# Editing a minibinder against the putative transcriptional regulator Nlp

The target is the putative transcriptional regulator Nlp from Gammaproteobacteria.

Target sequence: MADLDWHNAKIIAELRMKAQKSLRQLSEENELSPNTLAQALQRPYPKAERIIAAAIGVSPQTIWPSRYNTDGSTSRRKGKRSIAKSNPDYIAIEYKGGKK

Starting binder sequence: SPAYEFKKREMALRREVLALLSKAVSEGSFADVKSRFLSAFEEAGDSNNLKDVAAAEDEEDLEDSIYDMGMGGLMVAKAALQ

All structures and binding outcomes here are computed predictions, and none has been measured in the laboratory.

## Candidate 1

With aspartate in place of Glu5 and glutamate in place of Met11 in the binder's first helix, predicted affinity is essentially unchanged. Position 5 has no lasting target contact either way. Position 11 loses its packing against target Ile91 and the binder shifts, which suggests that this hydrophobic contact is dispensable. The starting design remains the parent, the best design so far and the basis for further edits.

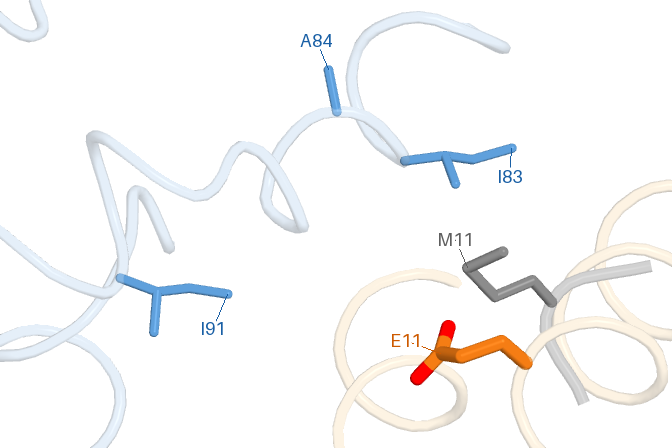
Glutamate in place of binder Met11, with the old side chain gray, the new one orange, and target Ile83, Ala84 and Ile91 blue. Only one of the repeated predictions is pictured each time, with dashes for its possible hydrogen bonds; only those that persist from model to model count as bonds in the text.

## Candidate 2

Methionine in place of Lys7 and phenylalanine in place of Asp64 are predicted to impair binding severely. Binder Lys7 makes no stable contact, but Asp64, in helix 4, forms a salt bridge and a backbone hydrogen bond with target Arg43 and rests against target Tyr45. The candidate has no reliable placement, plausibly because phenylalanine cannot pair with arginine's charge as a carboxylate does.

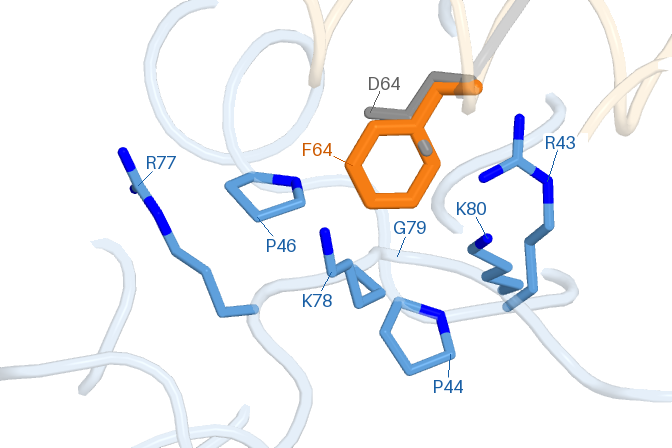
Phenylalanine in place of binder Asp64, overlaid on the parent's pose near target Arg43, Pro44 and Pro46.

## Candidate 3

Aspartate in place of Leu18 and isoleucine in place of Asp64 make predicted affinity fall steeply, leaving the binding geometry uncertain. Isoleucine, too, removes the charge that meets target Arg43. Binder Leu18 has no regular target partner, but aspartate there could destabilize helix 1, so either edit may contribute.

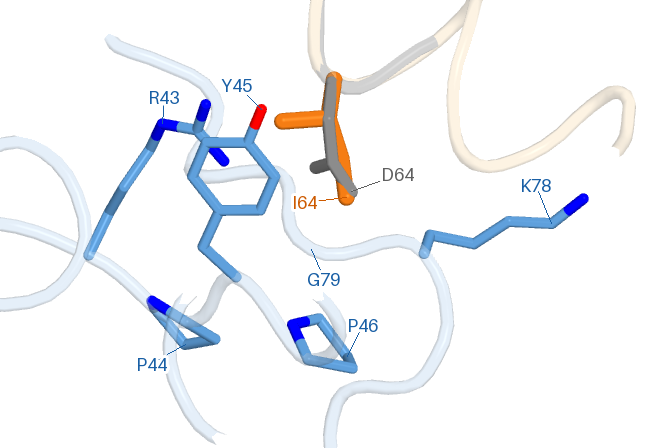
Isoleucine in place of binder Asp64, overlaid on the parent's pose near target Arg43 and Tyr45.

## Candidate 4

Lysine in place of Glu10 and leucine in place of Phe37 are predicted to improve binding greatly. These binder positions, in helices 1 and 2, have no persistent target contact before or after. The binder settles differently, but the contacts do not explain the gain, and neither edit can be credited alone. Both carry forward in the new parent.

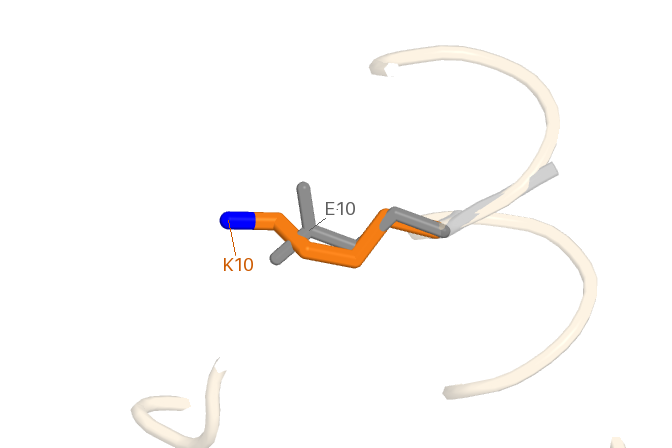
Lysine in place of binder Glu10, with the earlier binder superimposed on the new pose.

## Candidate 5

With glutamate in place of Arg14, predicted affinity falls sharply. Neither side chain engages the target steadily from this site in helix 1, yet the binder moves. The charge reversal may act indirectly, through the binder's own structure or longer-range electrostatics.

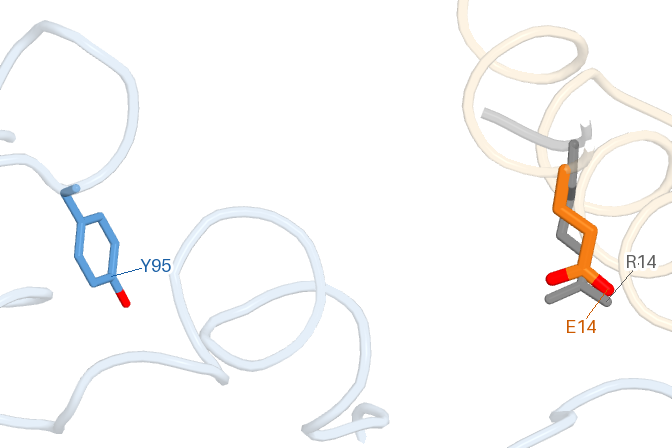
Glutamate in place of binder Arg14, shown with target Tyr95.

## Candidate 6

Serine in place of Arg14 is predicted to impair binding, though less than glutamate. Again the pose changes without a direct contact to explain it. Removing the positive charge costs less than reversing it, which suggests that charge matters here. The parent keeps its arginine.

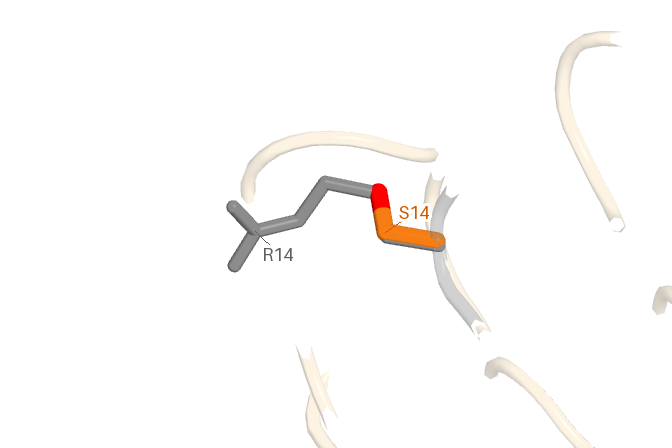
Serine in place of binder Arg14, with the parent superimposed on the new pose.

## Candidate 7

Valine in place of Ala55 and serine in place of Ala56 bring a large fall in predicted affinity. In helix 3, binder Val55 keeps the backbone hydrogen bond to target Lys47 and adds packing against target Glu31, Leu32 and Lys47. Loop position 56 loses its faint touch on that lysine, and the binder shifts. More contact need not help: branched valine may crowd the site or strain the helix, though the serine could also be responsible.

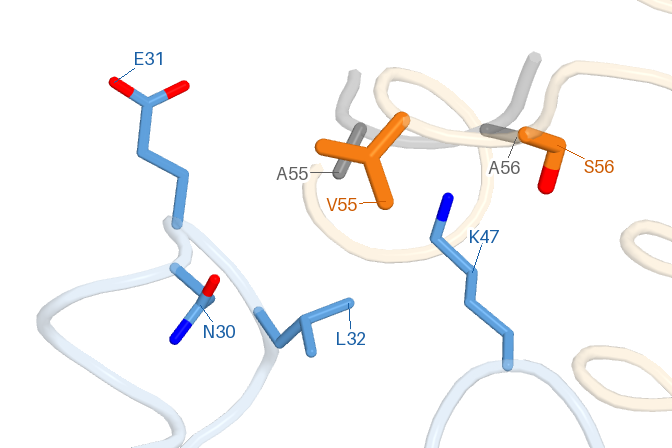
Valine in place of binder Ala55 and serine in place of Ala56, beside target Glu31, Leu32 and Lys47.

## Candidate 8

Tryptophan in place of Lys51 and isoleucine in place of Asp68 are predicted to impair binding greatly. In the parent, binder Lys51 in helix 3 lies against target Leu32, while binder Asp68 in helix 4 meets target Gln39 and forms a salt bridge with target Arg43. No dependable pose emerges for the candidate. The bulky ring, the lost charge or both could account for this.

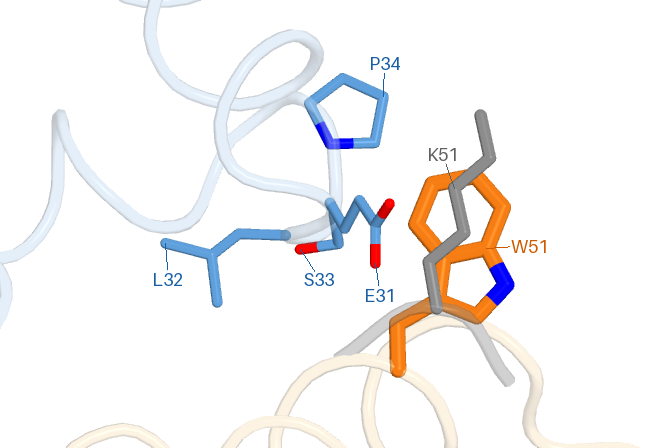
Tryptophan in place of binder Lys51, with target Glu31, Leu32, Ser33 and Pro34.

## Candidate 9

With glutamate in place of Tyr67, predicted affinity rises. The binder's tyrosine, in helix 4, leans on target Arg43 and Tyr95, and glutamate keeps only the contact with the arginine. No salt bridge is modelled, but extra negative charge beside that positive side chain is a plausible benefit. This candidate becomes the parent.

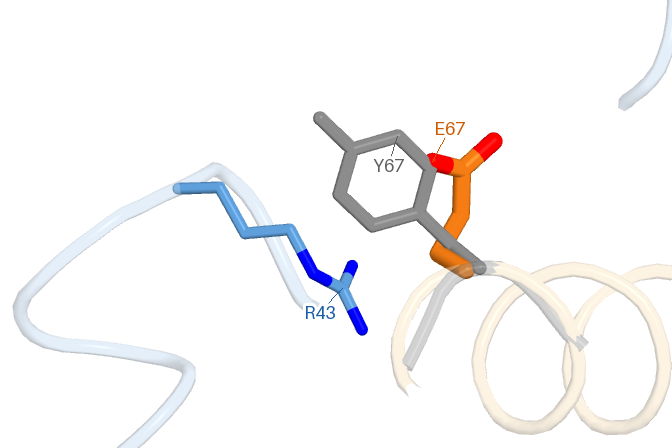
Glutamate in place of binder Tyr67 beside target Arg43, with the earlier binder superimposed on the new pose.

## Candidate 10

Tryptophan in place of Glu60 lowers predicted affinity. The binder's glutamate, early in helix 4, only grazes target Pro46 and Thr74, whereas tryptophan lies against target Arg77 in an altered pose. The new packing may not make up for losing an acid near a basic stretch of the target.

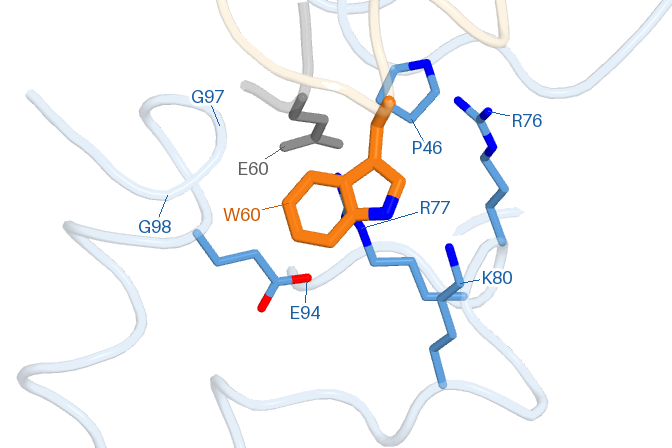
Tryptophan in place of binder Glu60, with target Pro46, Arg76 and Arg77.

## Candidate 11

With lysine in place of Glu63 and glutamate in place of Asp68, predicted affinity drops far below the parent's, and the binder cannot be placed with confidence. Binder Glu63 only brushes target Lys96, but reversing its charge makes helix 4 less acidic. At position 68 the charge survives, although the longer side chain may fit target Gln39 and Arg43 less well. The effects cannot be separated.

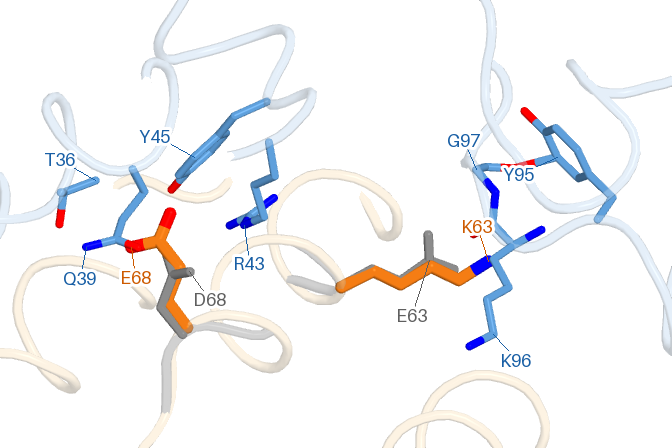
Glutamate in place of binder Asp68 and lysine in place of Glu63, overlaid on the parent's pose with target Gln39, Arg43 and Lys96.

## Candidate 12

Glutamate in place of both Leu18 and Asp68 is predicted to impair binding. In a shifted pose, binder Glu18 gains a salt bridge to target Arg81, and binder Glu68 still contacts target Gln39 and pairs with target Arg43, now also packing against it. Glutamate can therefore reach aspartate's partners. The cost may lie in poorer geometry, or in the loss of a leucine that could support the binder's fold.

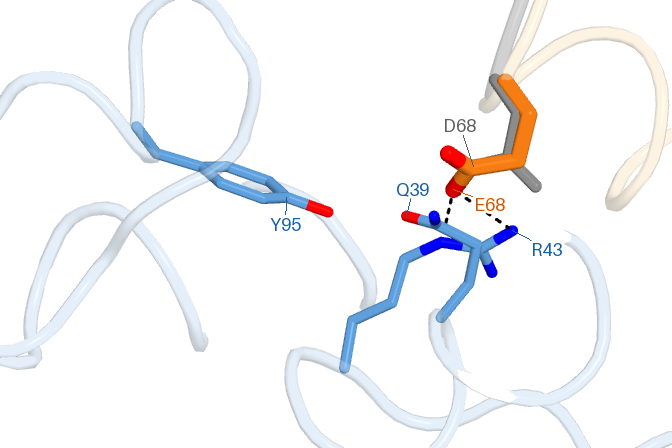
Glutamate in place of binder Asp68 near target Gln39 and Arg43, with the parent superimposed on the new pose.

## Candidate 13

Phenylalanine in place of Asp58 and glutamate in place of Asp64 cut predicted affinity sharply, and no trustworthy pose remains. Binder Asp58 sits in a loop without a stable target partner, while Asp64 engages target Arg43 and Tyr45. Aromatic, aliphatic and now acidic replacements at position 64 all accompany large losses. Aspartate's short reach may matter along with its charge, although each replacement comes with another edit.

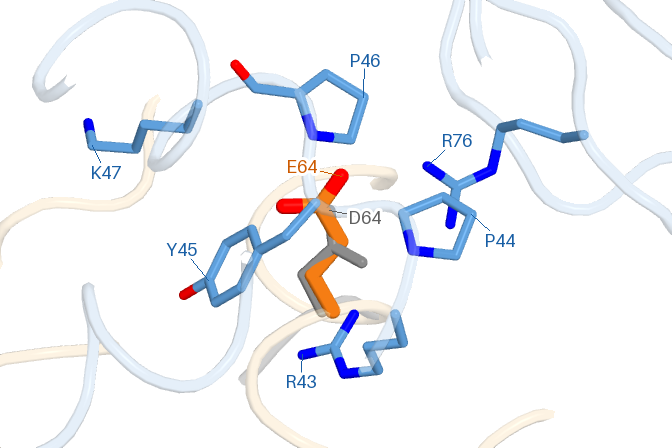
Glutamate in place of binder Asp64, overlaid on the parent's pose near target Arg43, Tyr45 and Arg76.

## Candidate 14

Serine in place of Asp52 and alanine in place of Ser65 are predicted to impair binding severely, leaving the pose unresolved. Binder Asp52, in helix 3, nestles against target Ser33 and Thr36, hydrogen bonding to the serine's backbone and to the threonine. Binder Ser65, in helix 4, merely skims target Tyr45. Loss of the carboxylate at position 52 is therefore the likelier cause.

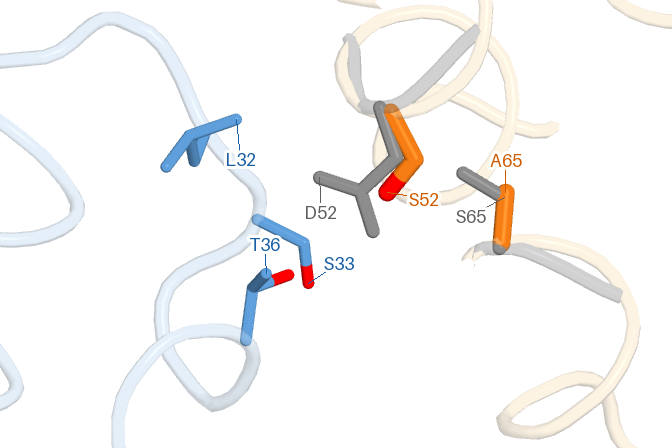
Serine in place of binder Asp52 and alanine in place of Ser65, overlaid on the parent's pose with target Ser33 and Thr36.

## Candidate 15

With glutamate in place of Asp52 and alanine in place of Ser65, predicted affinity falls steeply and the placement is again unreliable. Glutamate keeps the charge, but its extra methylene may misalign the hydrogen bonds to target Ser33 and Thr36. Because this candidate and the previous one share the alanine, that edit cannot be ruled out.

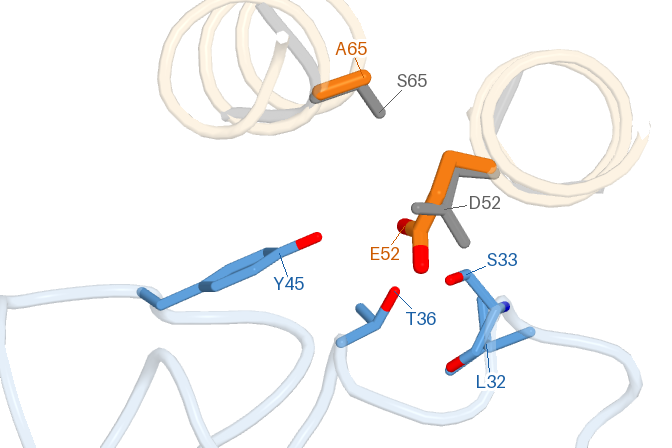
Glutamate in place of binder Asp52 and alanine in place of Ser65, overlaid on the parent's pose with target Ser33, Thr36 and Tyr45.

## Candidate 16

Aspartate in place of Glu57 and valine in place of Ser65 are predicted to improve binding. At binder loop position 57, a glancing contact with target Lys47 becomes a salt bridge. Valine, like serine, hardly reaches target Tyr45. A better-positioned acid is a reasonable explanation, though neither edit is tested alone. Both enter the new parent.

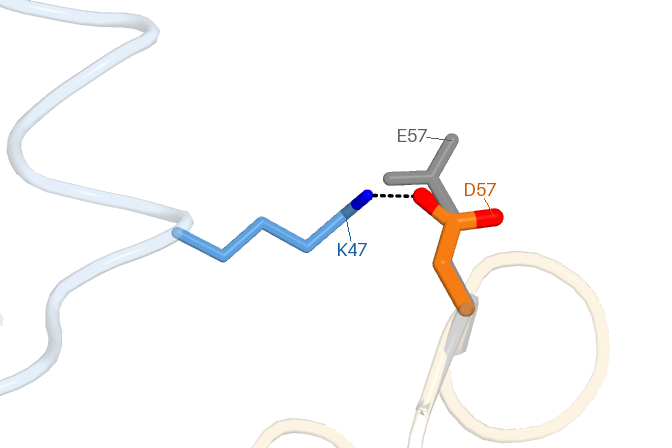
Aspartate in place of binder Glu57 beside target Lys47, with the earlier binder superimposed on the new pose.

## Candidate 17

Valine in place of Glu60 causes a large drop in predicted affinity. The glutamate's light contact with target Arg76 disappears, the pose changes, and binder Asp52 stops packing against target Ser33. Both valine and tryptophan lose ground here, which suggests that the acid helps orient the binder despite making little direct contact.

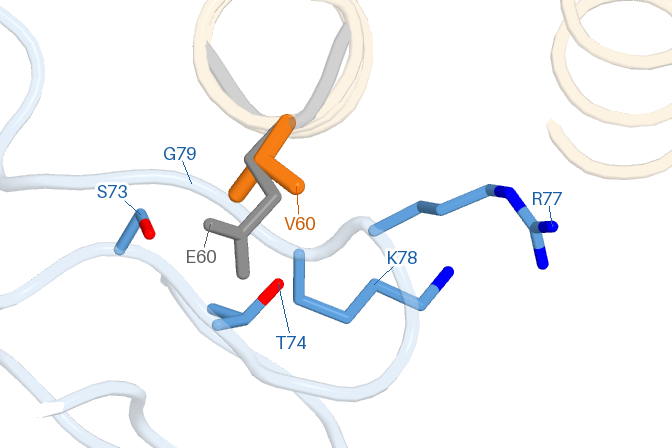
Valine in place of binder Glu60 near target Thr74, Arg77 and Lys78, with the parent superimposed on the new pose.

## Candidate 18

Glycine in place of Ala19 leaves predicted affinity about level. Neither residue makes a lasting target contact from helix 1. Glycine often weakens helices, but no clear cost appears here, and the parent is retained.

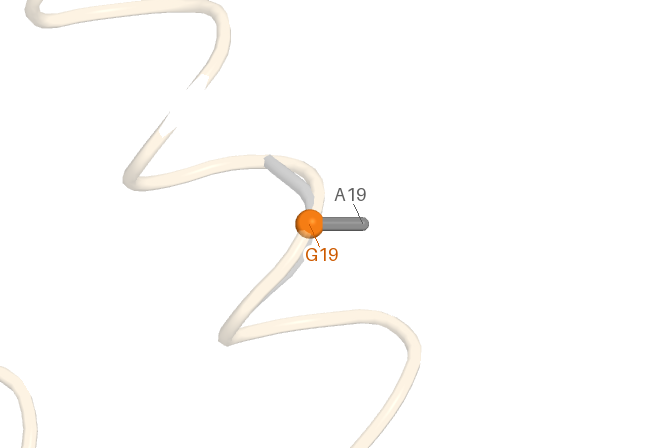
Glycine in place of binder Ala19, with the parent superimposed on the new pose.

## The final design and what the predictions favor

Candidate 16 is the best design, with a confidently modelled interface and predicted binding far better than the start's. It carries lysine in place of Glu10, leucine in place of Phe37, aspartate in place of Glu57, valine in place of Ser65 and glutamate in place of Tyr67.

Final binder sequence: SPAYEFKKRKMALRREVLALLSKAVSEGSFADVKSRLLSAFEEAGDSNNLKDVAAADDEEDLEDVIEDMGMGGLMVAKAALQ

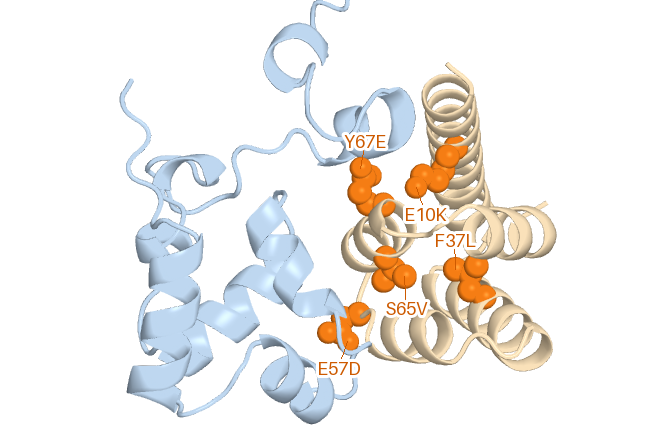
The final complex, with the target pale blue, the binder pale orange and the side chains that differ from the start as orange spheres.

The predictions favor an acidic binder face built from helices 3 and 4 and the loop between them. In helix 4, Asp64 forms salt bridges with target Arg43, Arg76 and Arg81 and rests on target Tyr45. Binder Asp68 meets target Gln39 and pairs with target Arg43, and glutamate is preferred to tyrosine at position 67, against the same arginine.

In helix 3, binder Asp52 hydrogen bonds to target Ser33 and Thr36, while binder Asn48 and Lys51 lie against target Ser33 and Leu32, respectively. Target Lys47 receives a salt bridge from binder Asp57, packing from binder Asp61 and a backbone hydrogen bond with binder Ala55.

On the evidence of paired edits, the predictions favor short aspartates at binder positions 52, 57, 64 and 68, and small alanines at 55 and 56. They also favor keeping binder Arg14, Glu60 and the combination of Lys10 and Leu37, despite little or no direct contact. They argue against replacing interface acids with hydrophobic side chains, treating glutamate as interchangeable with aspartate, or adding bulk merely to gain contact.